User: A phenylalanine sits on a loop of my target, phosphoribosylformylglycinamidine synthase from Heliomicrobium. How does my 76-residue minibinder meet that site?

Target: MVKAKVIITVKTGFRDPQREALEQRLRKGGEGSNPRAASSPLFTRNGSGLPAAPAIPVVPAGLRTGRYVEFLVDTDDMEAARRQAEEFCRQRLLNEVLEAFTCEIEPLSN

Starting binder: SNAEFKALLMLLISSNRRQIVRNLGMLPDPYLKKFIRFYDKHHRELAKGMSKRQQRKARRIMRMARRLYRRRMAAQ

A model of the two together, with the target as the first chain:
Amino acid sequence: MVKAKVIITVKTGFRDPQREALEQRLRKGGEGSNPRAASSPLFTRNGSGLPAAPAIPVVPAGLRTGRYVEFLVDTDDMEAARRQAEEFCRQRLLNEVLEAFTCEIEPLSN
Amino acid sequence: SNAEFKALLMLLISSNRRQIVRNLGMLPDPYLKKFIRFYDKHHRELAKGMSKRQQRKARRIMRMARRLYRRRMAAQ
């Protein structure tokens, strides 16, 4: 037996209400909590000790949401397992018009 | 494509109202426009493969889709 590991997302370019709600929550968490922001407008720097800009902004670029589904496939043939898992996904787990998926096949660990 | 739009329509017909509203809301504006145009062009042929109950639901779904599209265009 092998494990099918499936990630299901809304197709690229389609509107995703779950992602939109998450973005709104992140914006609100990033903007409205500090009433004392910036009472002093000016500062100078000597060029050392500058904090590094964060690599992840409050609302990250390329944000996507989705769902994870995993299940067992009763075969030891990795290519057959992939075909069967992908067909199960298309038939039973998602709608191909609205959603895309990726599928990895993993041997069972000990 | 016409096969893809037919599949979407059949999905929506088999869905409850909450799912219909959600799934229509996922469509990008150009796609929603094309979906509406697809139905307008092909509704008679599509009806041949549908029961009368399904035909009534398809008409209701398309009213919802047109209403959504008009609201989106008005918001621009």
């Amino acid at each position: 037996m092998v494990k099918a590991k499936v990630i299901i997302t809304v197709k690229t370019g389609f509107r995703d209400p779950q992602r939109e709600a998450l973005e709104q929550r992140l914006r609100k968490g990033g903007e409205g909590s500090n009433p004392r922001a910036a009472s002093s407008p000016l500062f100078t720097r000597n060029g050392s000790g500058l904090p590094a800009a964060p690599a992840i902004p409050v609302v990250p670029a390329g944000l996507r949401t989705g769902r994870y589904v995993e299940f067992l496939v009763d075969t030891d043939d990795m290519e057959a397992a992939r075909r069967q898992a992908e067909e199960f996904c298309r038939q039973r787990l998602l709608n191909e018009v609205l959603e895309a998926f990726t599928c990895e096949i993993e041997p069972l660990s000990n | 494509s016409n096969a893809e739009f037919k599949a979407l329509l059949m999905l929506l017909i088999s869905s409850n109202r909450r799912q219909i509203v959600r799934n229509l809301g996922m469509l990008p504006d150009p796609y929603l426009k094309k979906f509406i145009r697809f139905y307008d062009k092909h509704h008679r042929e599509l009806a041949k493969g549908m029961s009368k109950r399904q035909q009534r639901k398809a008409r209701r779904i398309m009213r919802m889709a047109r209403r959504l599209y008009r609201r989106r265009m008005a918001a621009q």

Reply: The structures and binding effects here are all predictions, not experimental findings. That residue, target Phe14, lies against binder Leu27, Pro28 and Tyr31. A second target loop, including Asn95, Val97 and Leu98, meets the binder's first two helices.

User: Can you tell me whether the binder substitution Pro28→Leu damages the interface?

Reply: Yes, predicted binding suffers. Binder Pro28 rests on target Phe14 from a loop, and with leucine no reliable binding arrangement emerges. Proline's rigid ring may hold the loop in shape.

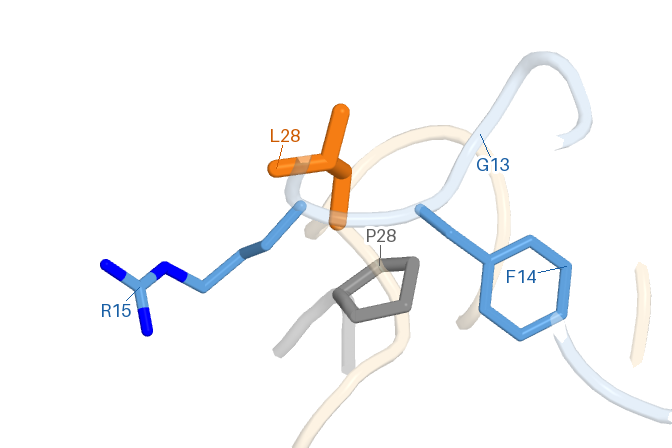
Pro28→Leu near target Gly13, Phe14 and Arg15, with the old side chain gray, the new one orange and target residues blue. Each close-up shows one of several predicted models, with close polar atoms joined by dashes; a bond that most other predictions lack is treated as absent in the text.

User: Imagine a variant differing from the start only by Leu8→Phe, Asn23→His and Met26→Gln. How would its affinity compare?

Reply: Predicted affinity is far lower, and the binder's placement becomes uncertain. Binder Leu8 originally touches target Val97, and binder Asn23 touches target Leu98. Binder Met26 lies against target Val10, Pro17 and Leu98, with a backbone hydrogen bond to Arg15. Polar glutamine may suit that greasy patch poorly, but no substitution is isolated.

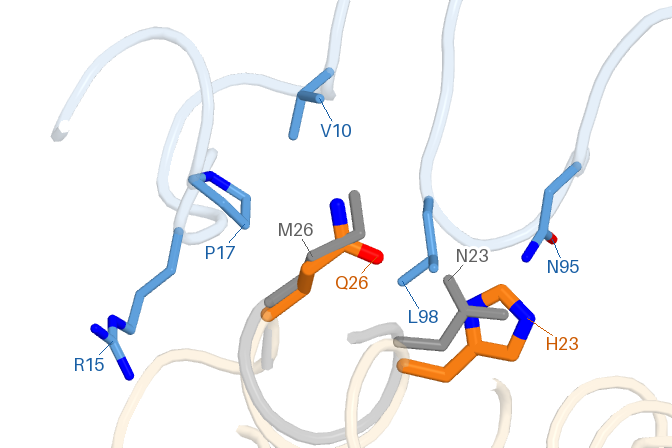
Met26→Gln and Asn23→His near target Val10, Arg15, Pro17, Asn95 and Leu98.

User: If we make Ala7→Lys and Tyr31→Met, do we lose affinity?

Reply: No, we gain predicted affinity, and this becomes the running best. In the first helix, binder Ala7 only grazes target Val97, whereas lysine lies against it and forms a salt bridge with target Glu96. Binder Met31 keeps the contact with target Phe14. Elsewhere, binder Leu8 reaches target Leu98, binder Arg22 pairs with target Glu99 while nearing the like-charged Arg67, and binder Glu4 loses its bridge to target Lys11.

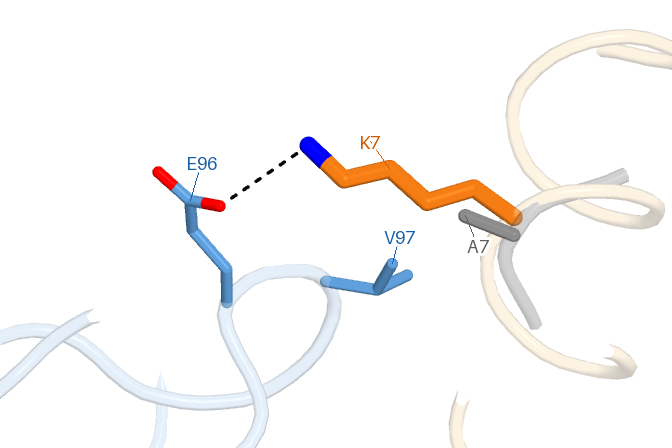
Ala7→Lys beside target Glu96 and Val97.

User: Does Lys7→Asn leave binding intact?

Reply: No, it severely impairs predicted binding, leaving no dependable complex. Short, neutral asparagine presumably cannot replace lysine's charge pairing with target Glu96 or its reach across Val97.

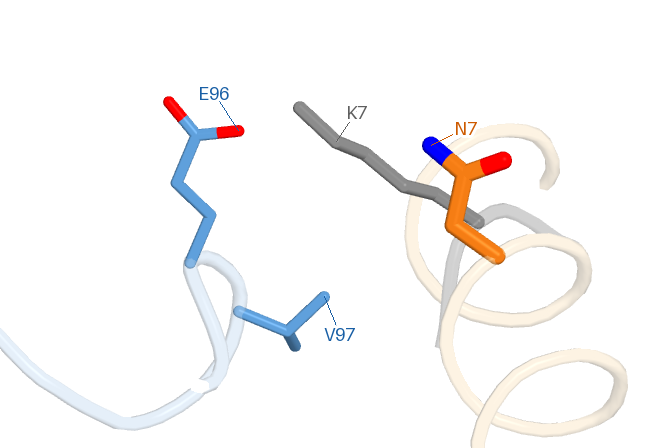
Lys7→Asn beside target Glu96 and Val97.

User: Do Asn23→Met, Met26→Asn and Pro28→Asp compromise recognition of the target?

Reply: Yes, modelled recognition is badly compromised, with no clear docking position. Binder Met26, which covers target Val10, Leu98 and Glu99, and binder Pro28, on target Phe14, both turn polar. That plausibly costs hydrophobic packing, though the three effects cannot be separated.

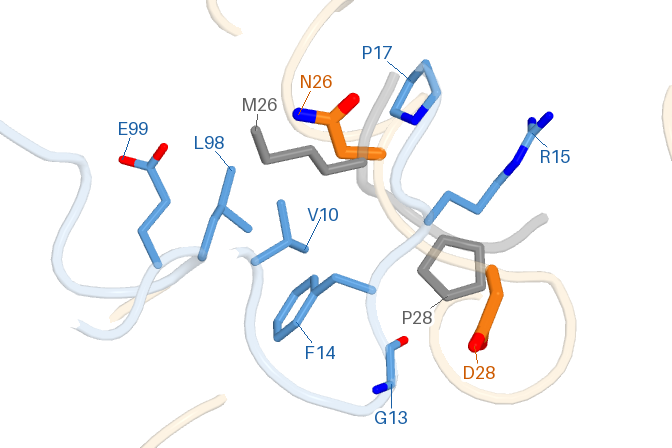
Met26→Asn and Pro28→Asp near target Val10, Gly13, Phe14, Arg15, Pro17, Leu98 and Glu99.

User: Would Leu8→Pro leave the binder binding any differently from the running best?

Reply: Yes, it is predicted to bind far more weakly, without a settled placement. Proline probably both distorts the first helix and gives up leucine's fit against target Val97 and Leu98.

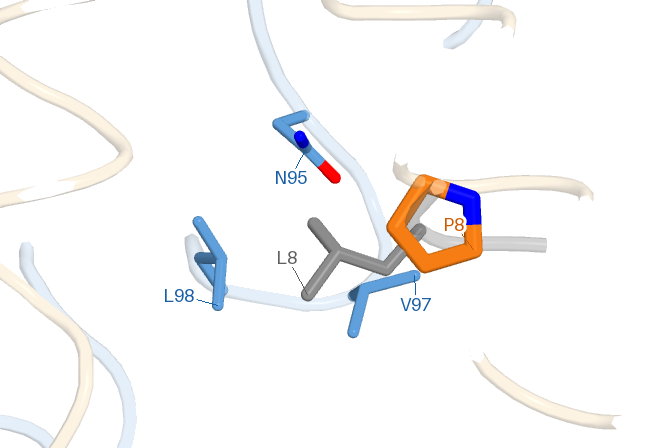
Leu8→Pro near target Asn95, Val97 and Leu98.

User: Can you tell me whether Asn23→Met with Met26→Asp damages the interface?

Reply: Yes, binding is expected to suffer. The binder docks differently, with both positions leaving target Leu98 for Phe14. The cost of burying a charged aspartate in methionine's largely nonpolar patch may drive the shift, but either substitution could contribute.

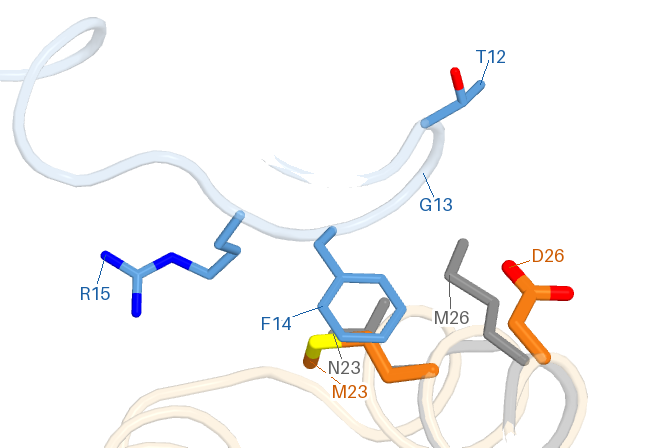
Met26→Asp and Asn23→Met near target Thr12, Gly13, Phe14 and Arg15, with the old binder overlaid on the new pose.

User: Imagine the running best with only Leu27→Arg. How would its affinity compare?

Reply: Computed affinity is much lower, and no trustworthy arrangement appears. Binder Leu27 leans on target Phe14 from the loop, where a long, charged side chain is probably hard to accommodate.

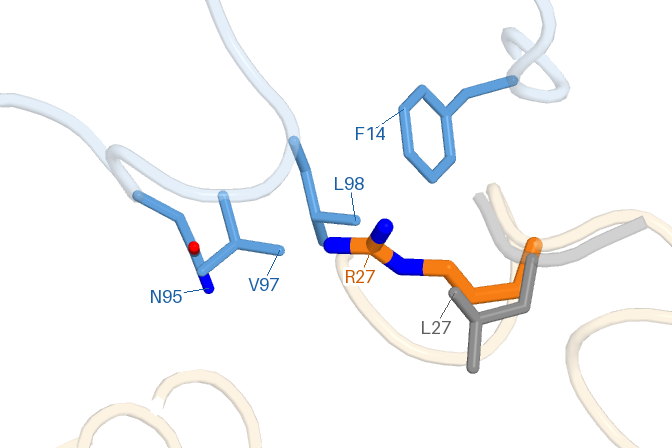
Leu27→Arg near target Phe14, Asn95, Val97 and Leu98, with the variant overlaid on the earlier design's pose.

User: If we make Lys7→Ser, do we lose affinity?

Reply: Yes, predicted affinity falls steeply, and the docking is unresolved. Like asparagine, serine is polar but short and uncharged, suggesting that target Glu96 and Val97 call for length and positive charge.

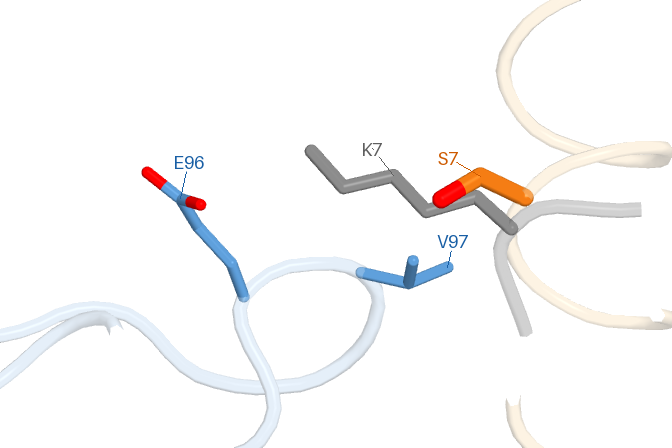
Lys7→Ser beside target Glu96 and Val97.

User: Does Arg72→Glu leave binding intact?

Reply: Yes, and it improves predicted binding, so Glu72 joins the running best. In the fourth helix, binder Arg72 presses against target Arg15, placing two positive charges together. Glutamate forms a salt bridge instead, a plausible source of the gain.

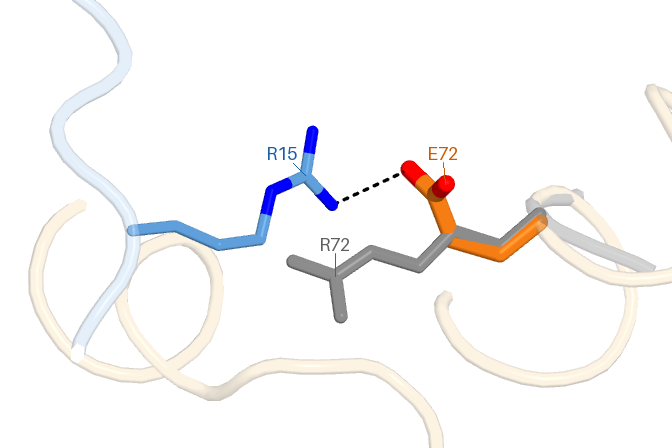
Arg72→Glu beside target Arg15.

User: Does Gly25→Lys compromise recognition of the target?

Reply: No, modelled recognition improves, and Lys25 is carried forward. Both residues only brush target Arg15 and Pro17, so contacts do not explain it. Replacing flexible glycine may steady the binder's second helix.

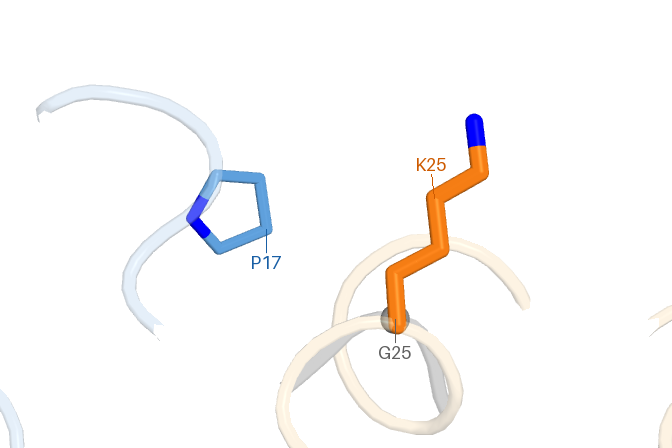
Gly25→Lys near target Pro17.

User: Would Lys7→Ala, Lys25→Asn and Glu72→Tyr make it bind any differently from the running best?

Reply: Yes, far more weakly in the prediction, with no convincing complex. The variant removes the binder's salt-bridge partners for target Glu96 and Arg15. The result fits the other losses of binder Lys7, though all three substitutions may matter.

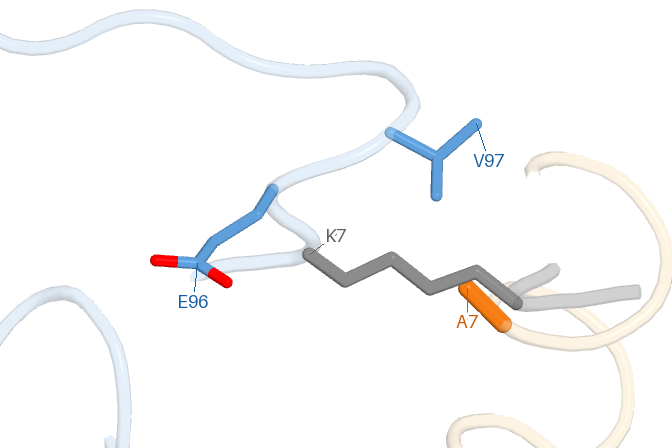
Lys7→Ala beside target Glu96 and Val97.

User: Can you tell me whether Pro28→Val damages the interface?

Reply: Yes, predicted binding suffers greatly, and the binder cannot be placed reliably. Valine, like leucine, is hydrophobic, so greasiness alone seems insufficient beside target Phe14. Proline's shape or backbone constraint probably matters.

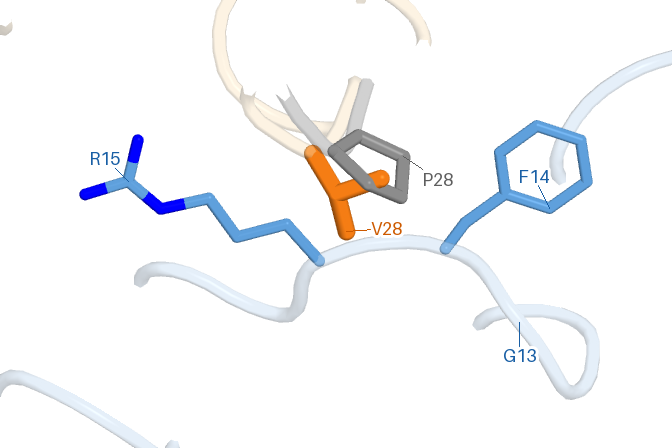
Pro28→Val near target Gly13, Phe14 and Arg15.

User: Imagine the running best with only Glu72→Arg. How would its affinity compare?

Reply: Predicted affinity is roughly unchanged, and Glu72 stays. The salt bridge with target Arg15 reverts to a contact between like charges. The contacts do not explain why this costs so little, which cautions against treating that bridge as essential.

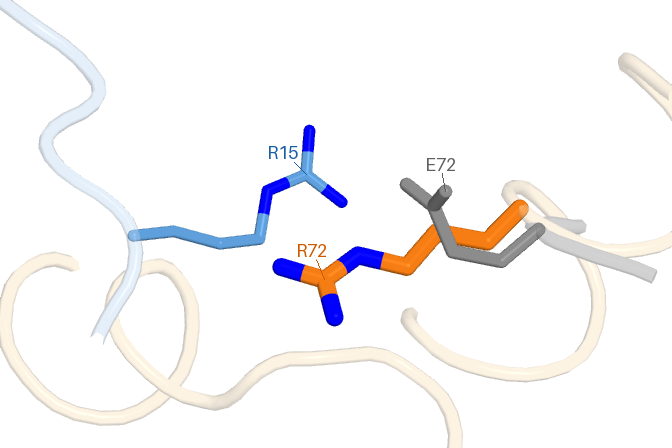
Glu72→Arg beside target Arg15.

User: If we make Glu4→Arg, Lys25→Arg and Pro28→Ile, do we lose affinity?

Reply: Yes, computed affinity falls sharply. Both new arginines only skim the target. Binder Ile28 rests on target Arg15 instead of Phe14, and binder Asp29 loses a salt bridge with that same arginine. A disturbed loop would fit the other proline replacements, but is not isolated here.

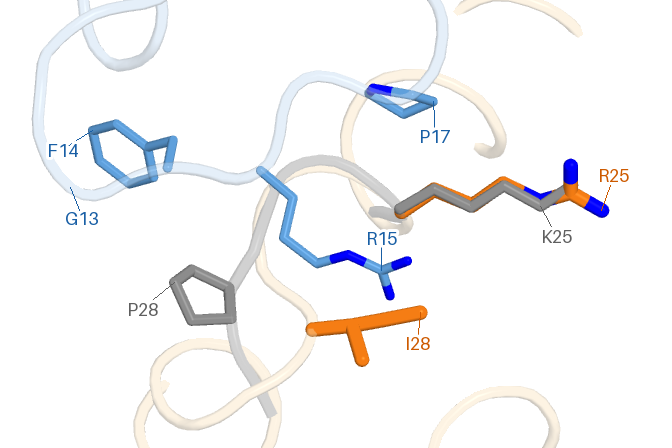
Pro28→Ile and Lys25→Arg near target Gly13, Phe14, Arg15 and Pro17.

User: Does Met31→Tyr leave binding intact?

Reply: No, it greatly impairs predicted binding. Either side chain reaches target Phe14 from the third helix. However, binder Lys7 loses its packing against target Glu96, and binder Leu8 loses target Leu98, while binder Glu4 regains its bridge to target Lys11. The bulkier ring may alter how the first helix sits.

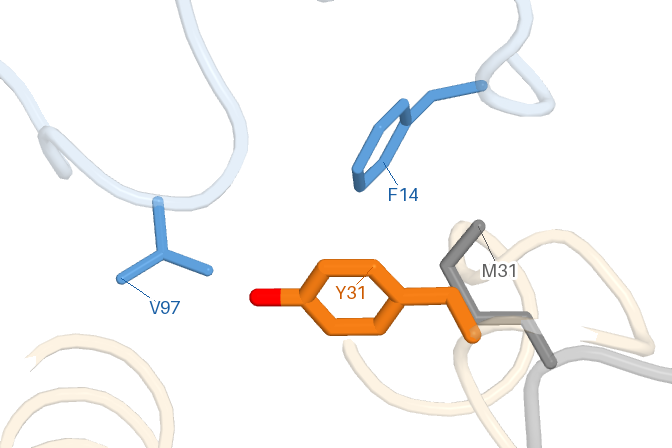
Met31→Tyr with target Phe14 and Val97.

User: Does Leu8→Tyr compromise recognition of the target?

Reply: Yes, predicted recognition is severely compromised, leaving the binding mode undefined. Tyrosine may be too large for leucine's place against target Val97 and Leu98. Together with the proline and phenylalanine variants, this suggests a snug aliphatic fit.

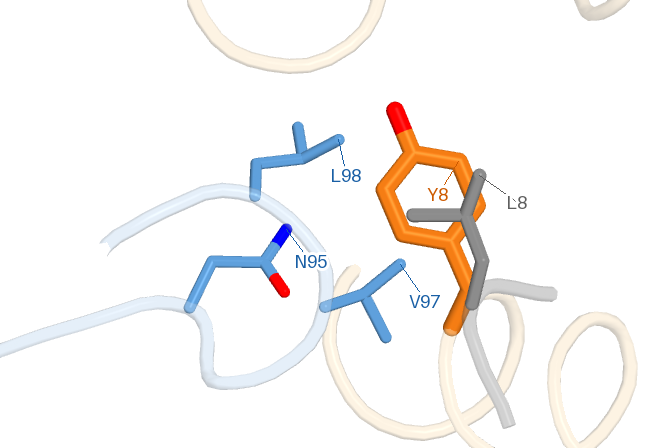
Leu8→Tyr near target Asn95, Val97 and Leu98.

User: Would Glu4→Leu and Met31→Val make it bind any differently from the running best?

Reply: No, essentially no differently in the prediction, so neither is kept. Binder Leu4 settles against target Val97, binder Val31 loses steady contact with the target, and binder Pro28 picks up target Arg15. The gains and loss may offset each other.

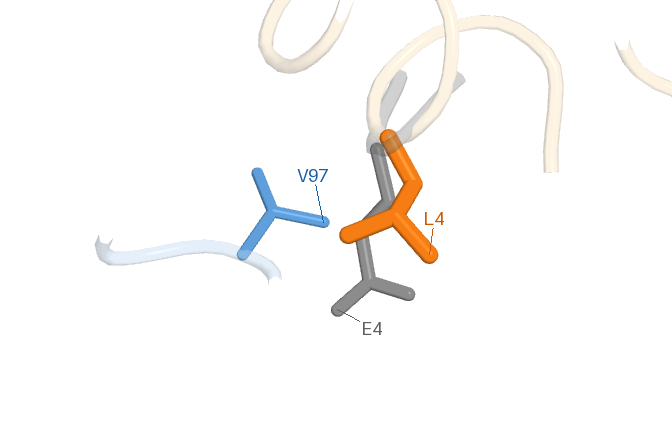
Glu4→Leu beside target Val97.

User: Can you tell me whether Ser15→Asp, Asn23→Tyr and Met31→Tyr damage the interface?

Reply: No, they benefit predicted binding, making this the running best. Where binder Asn23 touches only target Leu98, tyrosine spreads across target Asn95, Leu98 and Glu99, hydrogen bonding to Glu99 and the Asn95 backbone. Binder position 15 has no steady target contact either way, and Tyr31 stays on target Phe14. Binder Glu4, Leu11 and Leu27 gain contacts with target Val97, Asn95 and Leu98 respectively, while binder Lys7 loses packing against target Glu96 but keeps the salt bridge. Since Met31→Tyr alone is unfavorable, Tyr23 is the likeliest contributor, though it is never tested alone.

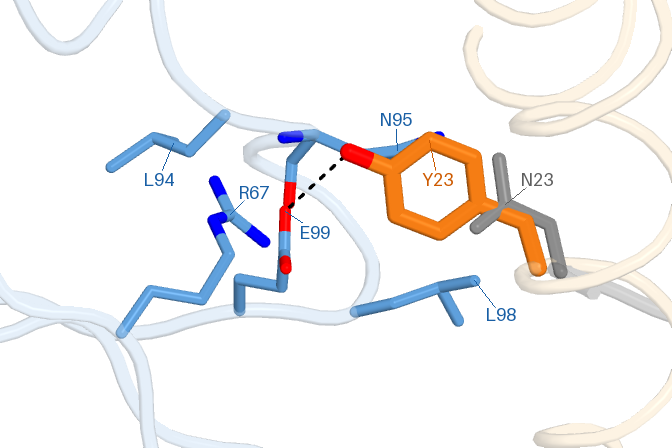
Asn23→Tyr near target Arg67, Leu94, Asn95, Leu98 and Glu99.

User: Which design is best overall?

Reply: That last variant, which is predicted to bind far better than the start, with a confidently modelled interface. It carries Ala7→Lys, Ser15→Asp, Asn23→Tyr, Gly25→Lys and Arg72→Glu, with position 31 back to tyrosine.

Final binder: SNAEFKKLLMLLISDNRRQIVRYLKMLPDPYLKKFIRFYDKHHRELAKGMSKRQQRKARRIMRMARRLYRREMAAQ

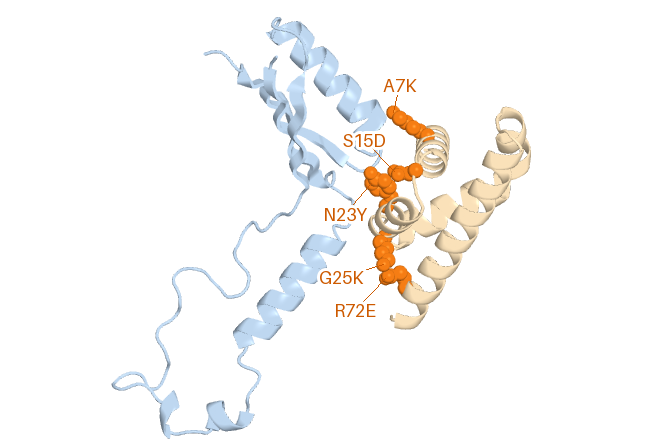
The whole final complex, with the target pale blue, the binder pale orange and side chains that differ from the start as orange spheres.

User: What does this target want from a binder?

Reply: The predictions favor close hydrophobic packing on two target loops, edged with polar contacts. Around target Phe14, they favor binder Leu27 and Pro28, with methionine or tyrosine at 31 depending on the other substitutions. Along target Asn95 to Glu99, they favor a long, positive side chain at binder position 7, leucine at 8 and probably tyrosine at 23, which both packs and hydrogen bonds. Binder Met26 links the two loops. Lysine is preferred to glycine at binder position 25, while glutamate at 72 seems helpful but dispensable.

The predictions argue against short, neutral residues at binder position 7, proline or aromatic rings at 8, arginine at 27 and replacing Pro28. Polar residues at 26 also look unfavorable, though they appear only alongside other substitutions.